Target, centromere protein X from flowering plants (Mesangiospermae): MLSTLSCQVGTGTSKKSRPTTANPSALRVSCELLRLFVTEAIERAAIIAEAEGINKIEPTHLERILPQLLLDF

Starting binder, a nanobody: QVQLVESGGGLVQAGGSLRLSCAASGSTSSISSMGWYRQAPGKQRELVAAITKRRITEYGDFVKGRFTISRGNAKNTVYLQMNSLSVEDTAVYYCAAIEDRSYYYFTAYWGQGTQVTVSS

Structure prediction before any mutation:
Amino acid sequence: MLSTLSCQVGTGTSKKSRPTTANPSALRVSCELLRLFVTEAIERAAIIAEAEGINKIEPTHLERILPQLLLDF
Amino acid sequence: QVQLVESGGGLVQAGGSLRLSCAASGSTSSISSMGWYRQAPGKQRELVAAITKRRITEYGDFVKGRFTISRGNAKNTVYLQMNSLSVEDTAVYYCAAIEDRSYYYFTAYWGQGTQVTVSS
Repeated sequence: MLSTLSCQVGTGTSKKSRPTTANPSALRVSCELLRLFVTEAIERAAIIAEAEGINKIEPTHLERILPQLLLDF
Repeated sequence: QVQLVESGGGLVQAGGSLRLSCAASGSTSSISSMGWYRQAPGKQRELVAAITKRRITEYGDFVKGRFTISRGNAKNTVYLQMNSLSVEDTAVYYCAAIEDRSYYYFTAYWGQGTQVTVSS
């Protein structure tokens, strides 16, 4: 099973922390959208890799599917 | 292990239609994408159509809108509707199911293939 990408909503406290100027719900939704994007990219890239007889996703597979993937999101 | 059972191939005249079916059974919970690949004599295997878990479809360039892949809701079954067939579509059609192993690696399971022959 794939390891789940971790979405973290940080508050940034090294200096003056803004007390969550971004809406925490908006940050979670944005993070979840990025997780879905990466998951879809991997699934589409695997389709291309398999067509080439390869069981490993290489950067070239991602490059081939990214233009359409970006349009679909 | 995942087993794939294909059906629907055969002989058809040019301009005709066929519908292919593939059902996955066994340990199917980890299957992500499913689809169809084909291999004609003397050619390399090529993507025909694939569909992700979210039902996003990918087609080979040669399809040009003639084929449609779909996926059953609660089942690991995919269908390929093939219209406007031409002699160039003659090939063995293989169902495949992709099981994600990690973000970089996957395992593919394959059916035995079903012959599609288009006569002129």

The site centres on the target's helical stretch from Leu36 to Ala51, with loop residues near the N-terminus and from Ile54 to Ile57. Numbering is sequential along each chain and follows no antibody scheme. All structures here, and all gains, losses and neutral effects, are computed estimates, not measurements. Each variant alters the best design so far, initially the starting nanobody.

## Variant 1: position 103

Q: Would you expect tyrosine 103 to aspartate to loosen the binder's hold?

A: No, the predicted hold is about the same. Neither the start nor this CDR3 variant can be placed reliably on the target, so contacts offer no explanation.

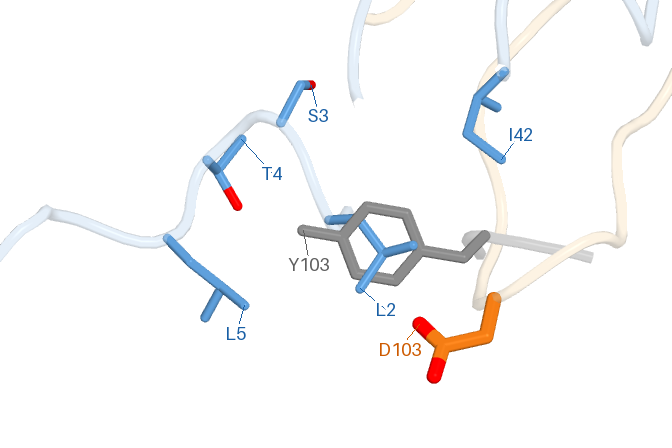
Tyrosine 103 to aspartate near target Leu2, Leu5 and Ile42, with the old side chain gray, the new one orange and target residues blue. The close-ups each come from a single predicted structure, whose polar contacts are dashed; the text follows the consensus of the predictions, so the two can differ.

## Variant 2: position 33

Q: Does serine 33 to valine improve, impair or maintain binding?

A: It likely maintains it. With this CDR1 replacement, the binder's placement remains uncertain.

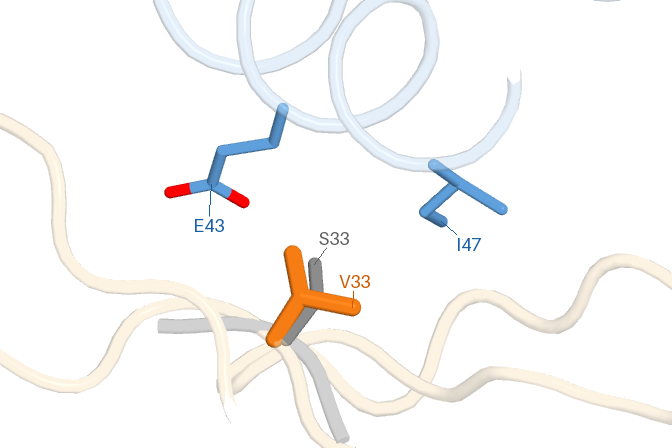
Serine 33 to valine near target Glu43 and Ile47.

## Variant 3: position 106

Q: True or false: phenylalanine 106 to isoleucine changes binding very little?

A: True, by prediction. A smaller CDR3 side chain leaves the complex poorly defined, which tells us little about this position.

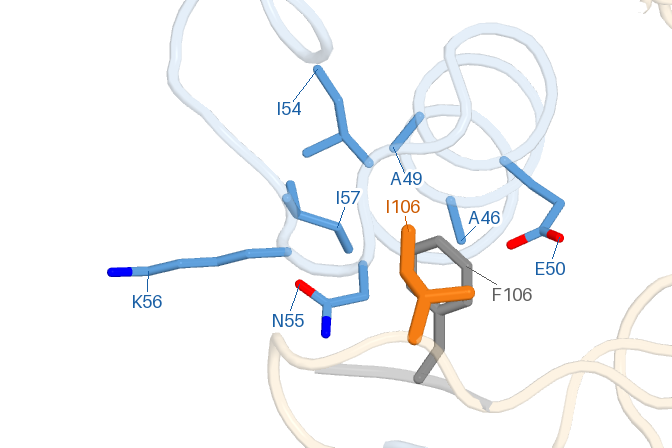
Phenylalanine 106 to isoleucine near target Ala46, Glu50 and Ile57.

## Variant 4: positions 50 and 105

Q: Is alanine 50 to phenylalanine, with tyrosine 105 to glutamate, favourable or unfavourable?

A: Unfavourable for predicted binding. CDR2 gains bulk and CDR3 a charge, but neither effect is isolated, and there are no dependable contacts to consult. The start remains the best design so far.

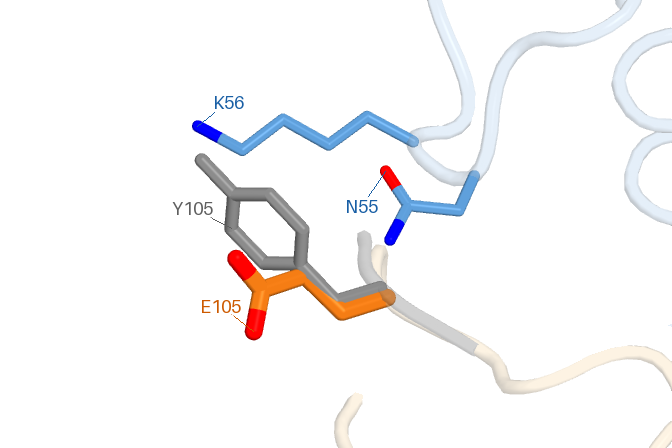
Tyrosine 105 to glutamate near target Asn55 and Lys56.

## Variant 5: position 98

Q: Would you expect isoleucine 98 to phenylalanine to loosen the hold?

A: No, the predicted hold tightens greatly. The binder now has a defined placement, with Phe98 of CDR3 against target Ala46, Ile47 and Glu50. A flat ring probably covers this patch of helix better than a branched chain. Phe98 is carried forward.

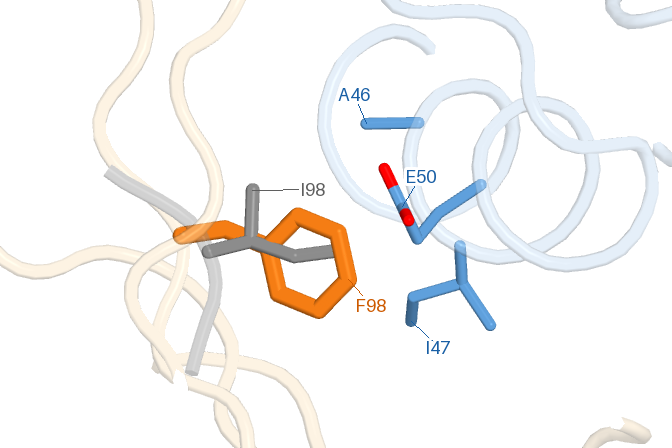
Isoleucine 98 to phenylalanine near target Ala46, Ile47 and Glu50.

## Variant 6: positions 33 and 100

Q: Does serine 33 to valine, with aspartate 100 to leucine, improve, impair or maintain binding?

A: Predicted binding improves. Position 33 trades a hydrogen bond to target Glu43 for packing against it, still touching target Ile47. Position 100 shifts from target Leu2 to Ile42. Binder Glu58 gains contact with target Ile47, while binder Arg45 and Ala108 lose their salt bridge and packing, respectively, with target Glu50.

Better nonpolar contact may outweigh these losses, though neither replacement can take sole credit. Both are kept.

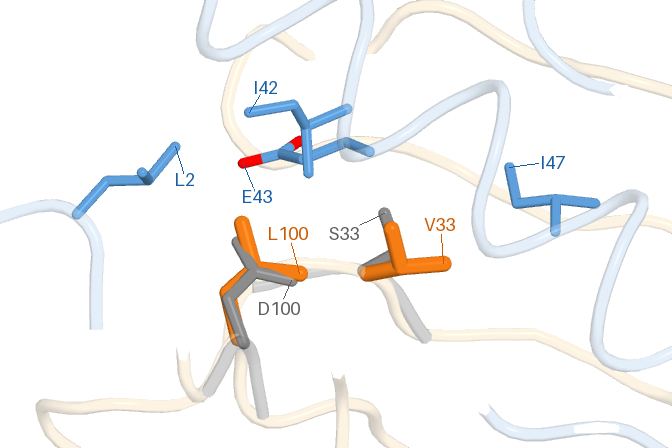
Serine 33 to valine and aspartate 100 to leucine near target Leu2, Ile42, Glu43 and Ile47.

## Variant 7: position 52

Q: True or false: threonine 52 to tyrosine changes binding very little?

A: False; modelled binding deteriorates sharply. Thr52 in CDR2 hydrogen-bonds to target Glu40 and rests against both Glu40 and Glu43. With tyrosine, no reliable complex emerges, suggesting that the ring lacks room.

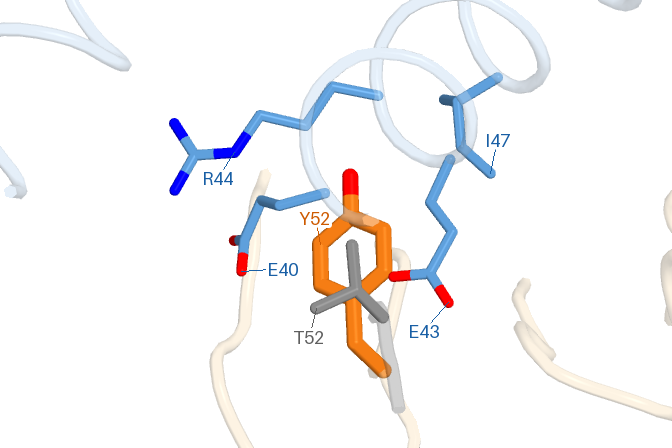
Threonine 52 to tyrosine near target Glu40, Glu43, Arg44 and Ile47.

## Variant 8: position 101

Q: Is arginine 101 to methionine favourable or unfavourable?

A: Neither; the prediction looks neutral. Arginine only grazes target Met1, and methionine finds no lasting partner, so the position seems peripheral. Binder Arg45 regains its salt bridge to target Glu50 without evident benefit. Arginine 101 stays.

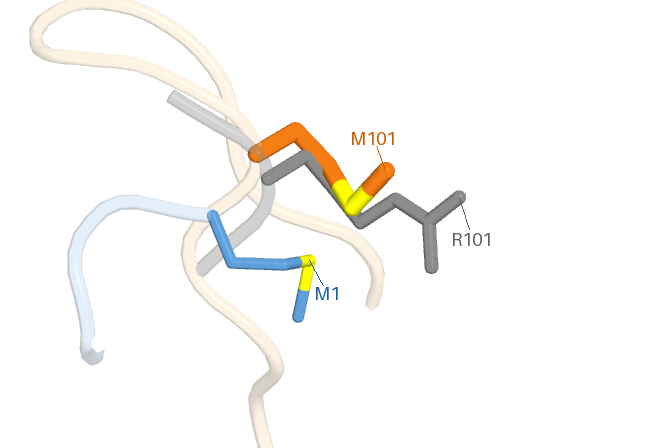
Arginine 101 to methionine near target Met1.

## Variant 9: position 106

Q: Would you expect phenylalanine 106 to leucine to loosen the hold?

A: Yes, the predicted hold loosens greatly. Phe106 nestles against target Ala46, Ala49, Glu50, Asn55 and Ile57, with a main-chain hydrogen bond to Asn55. Leucine leaves the placement uncertain, perhaps because it underfills this space between helix and loop. Isoleucine probably looked harmless in variant 3 because there was no settled interface to lose.

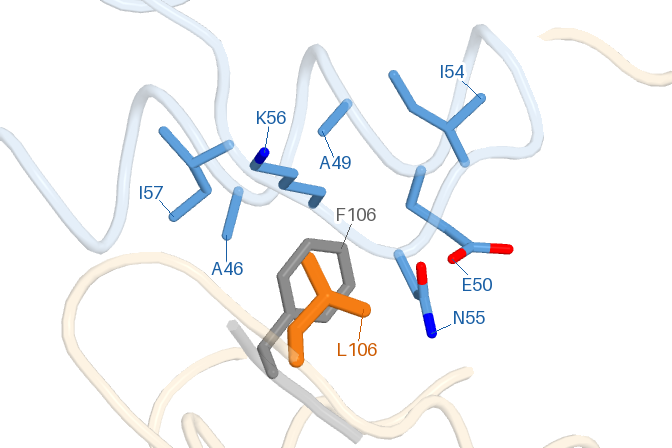
Phenylalanine 106 to leucine near target Ala46, Ala49, Glu50, Asn55 and Ile57.

## Variant 10: position 33

Q: Does valine 33 to histidine improve, impair or maintain binding?

A: It is expected to impair it severely. Valine sits against target Glu43 and Ile47, whereas histidine gives no convincing arrangement. Its larger, more polar ring may crowd the helix.

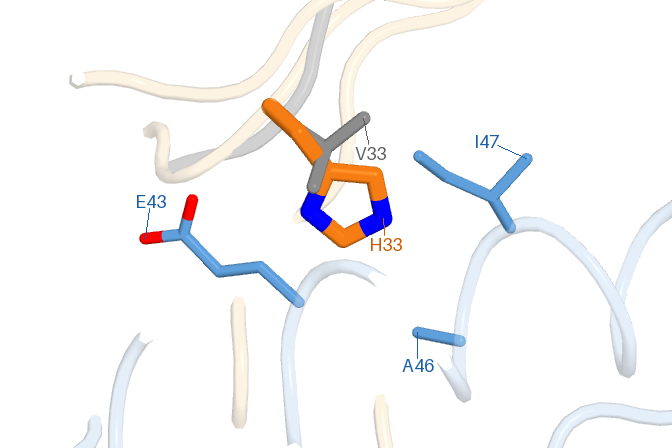
Valine 33 to histidine near target Glu43, Ala46 and Ile47.

## Variant 11: position 98

Q: True or false: phenylalanine 98 to aspartate changes binding very little?

A: False; predicted binding deteriorates. Packing against target Ala46, Ile47 and Glu50 gives way to a negative charge beside Glu50, which probably repels it. Binder Tyr37 also loses its hydrogen bond to the backbone of target Ile47.

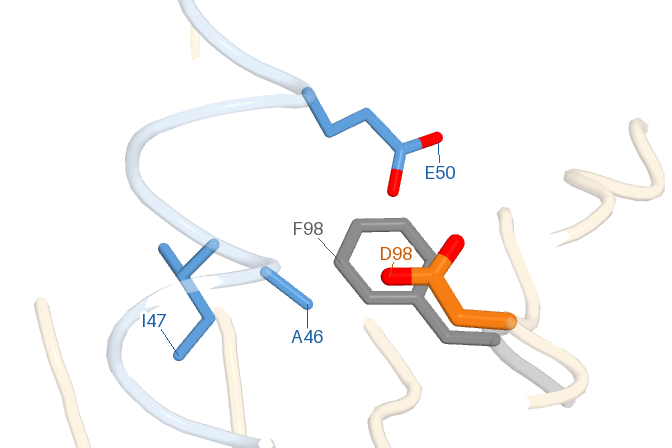
Phenylalanine 98 to aspartate near target Ala46, Ile47 and Glu50.

## Variant 12: position 108

Q: Is alanine 108 to serine favourable or unfavourable?

A: Neither; the computed effect looks neutral. A glancing contact with target Glu50 becomes a hydrogen bond, which may only repay the cost of displacing water. Alanine stays.

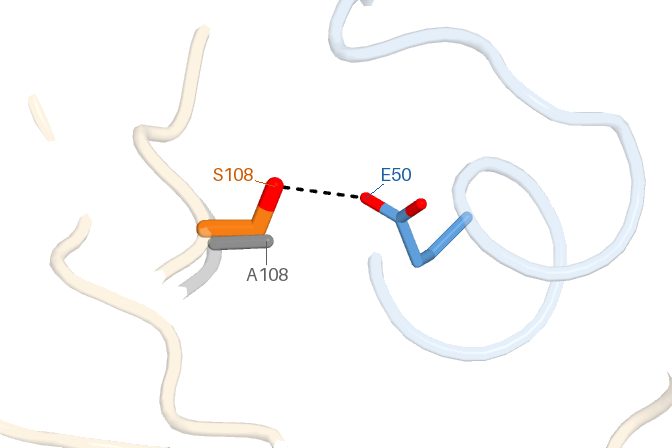
Alanine 108 to serine near target Glu50.

## Variant 13: position 104

Q: Would you expect tyrosine 104 to asparagine to loosen the hold?

A: No, the modelled hold is essentially unchanged. Both residues hydrogen-bond to target Ile57, backbone to backbone, which may explain why the side chain matters little. Binder Tyr103 loses contact with target Ile42 at no apparent cost. The replacement is not kept.

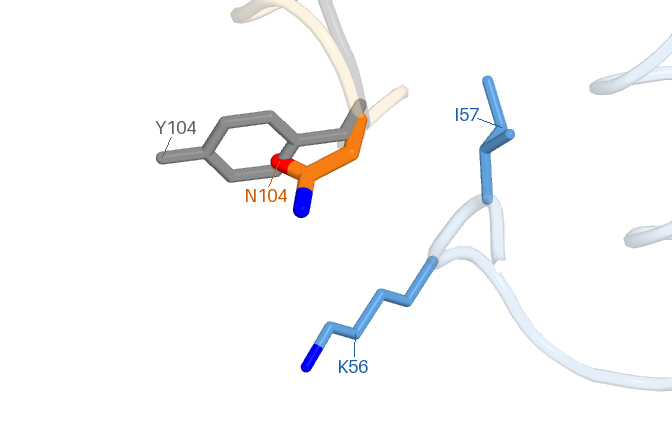
Tyrosine 104 to asparagine near target Lys56 and Ile57.

## Variant 14: position 33

Q: Does valine 33 to isoleucine improve, impair or maintain binding?

A: It greatly impairs predicted binding. Valine fits against target Glu43 and Ile47, yet one extra carbon leaves the binder without a dependable placement. Together with the histidine result, this suggests a strict size limit.

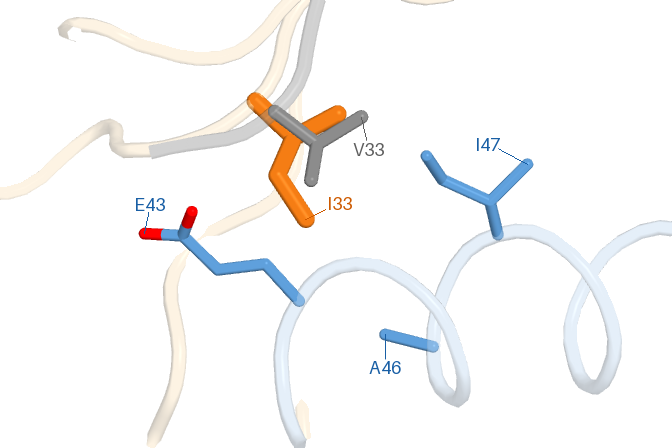
Valine 33 to isoleucine near target Glu43, Ala46 and Ile47.

## Variant 15: position 56

Q: True or false: isoleucine 56 to serine changes binding very little?

A: False; predicted binding improves. Isoleucine in CDR2 lies against target Glu40 and Arg44, whereas serine hydrogen-bonds to Arg44. A small polar group plausibly suits this charged surface better than a hydrocarbon does. Ser56 is carried forward.

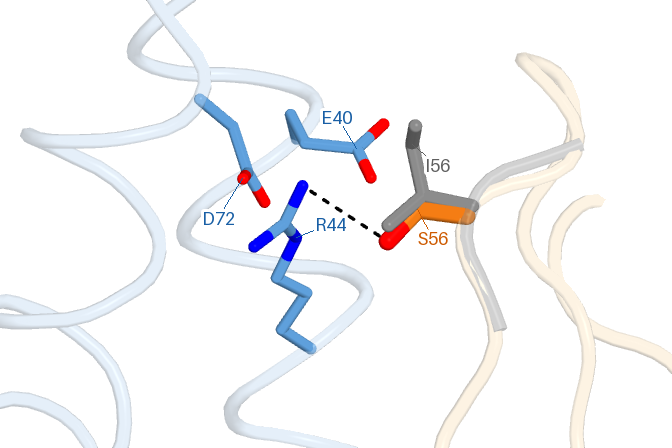
Isoleucine 56 to serine near target Glu40, Arg44 and Asp72.

## Variant 16: positions 53 and 98

Q: Is lysine 53 to serine, with phenylalanine 98 to arginine, favourable or unfavourable?

A: Strongly unfavourable, by prediction. Binder Ser53 keeps the backbone hydrogen bond to target Glu43 and adds one from its side chain. Binder Arg98 forms a salt bridge with target Glu50 but abandons target Ala46 and Ile47. In the binder's framework, Tyr37 loses its hydrogen bond to target Ile47 and its contact with target Ala51, and Leu47 parts from target Ile47.

The lost packing seems to outweigh the polar gains, although neither replacement is tested alone.

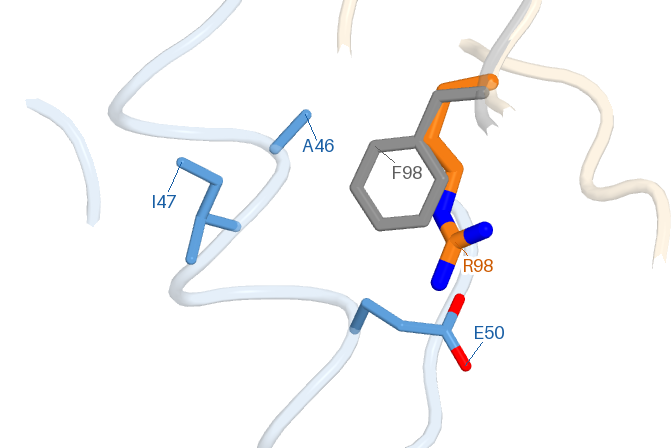
Phenylalanine 98 to arginine near target Ala46, Ile47 and Glu50.

## Variant 17: position 98

Q: Would you expect phenylalanine 98 to tryptophan to loosen the hold?

A: Yes, the computed hold loosens sharply. Tryptophan still meets target Ala46 and Glu50 but misses Ile47, and binder Tyr37 and Leu47 lose the same contacts as in variant 16. The larger ring may push the framework away from the helix.

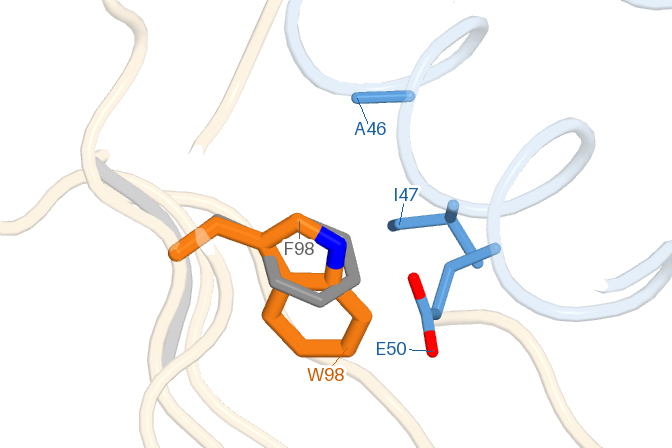
Phenylalanine 98 to tryptophan near target Ala46, Ile47 and Glu50.

## Variant 18: position 103

Q: Does tyrosine 103 to phenylalanine improve, impair or maintain binding?

A: It is expected to maintain it. The ring keeps target Leu2 and Leu5 as neighbours and exchanges target Ile42 for Val38, so the hydroxyl appears dispensable. Tyrosine stays.

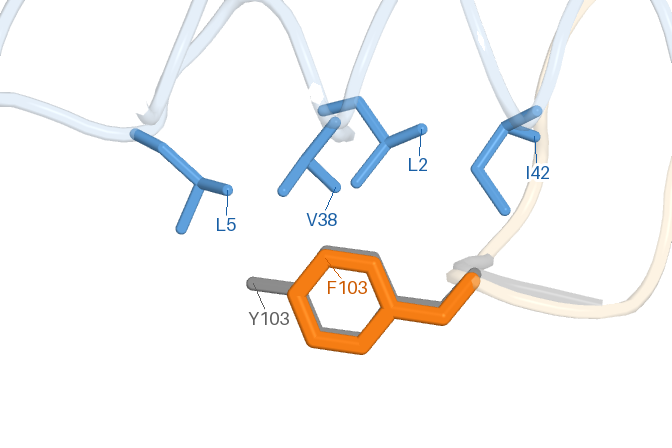
Tyrosine 103 to phenylalanine near target Leu2, Leu5, Val38 and Ile42.

## What this target wants

Variant 15 is the best overall, carrying Val33, Ser56, Phe98 and Leu100. It is predicted to bind far better than the start, with moderate confidence in its interface.

Its sequence: QVQLVESGGGLVQAGGSLRLSCAASGSTSSISVMGWYRQAPGKQRELVAAITKRRSTEYGDFVKGRFTISRGNAKNTVYLQMNSLSVEDTAVYYCAAFELRSYYYFTAYWGQGTQVTVSS

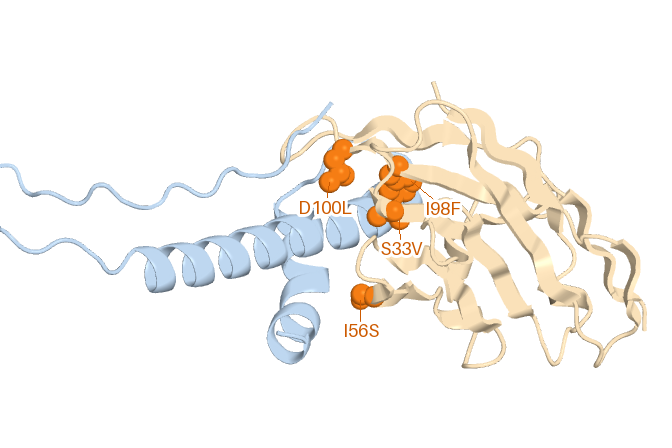
The final complex, with the target pale blue, the binder pale orange and side chains that differ from the start as orange spheres.

The predictions favour closely fitted nonpolar packing around target Ala46 and Ile47. Phenylalanine is the best residue tried at binder position 98, supported by Val33 and framework Tyr37 and Leu47. Binder Phe106 spans the target's helix and following loop, where binder positions 104 and 106 supply backbone hydrogen bonds. Binder Leu100 and an aromatic ring at 103 cover the hydrophobic patch around target Leu2. Facing target Glu40 and Arg44, small hydroxyl-bearing residues are favoured: the binder's Thr52 and Ser56.

The predictions argue against enlarging binder positions 33 or 52, shrinking 106, or putting a charge or a larger ring at 98. Positions 101, 104 and 108 tolerate the replacements tried. An added hydrogen bond or salt bridge to target Glu50 brings no predicted gain in these variants, so preserving the packing comes first.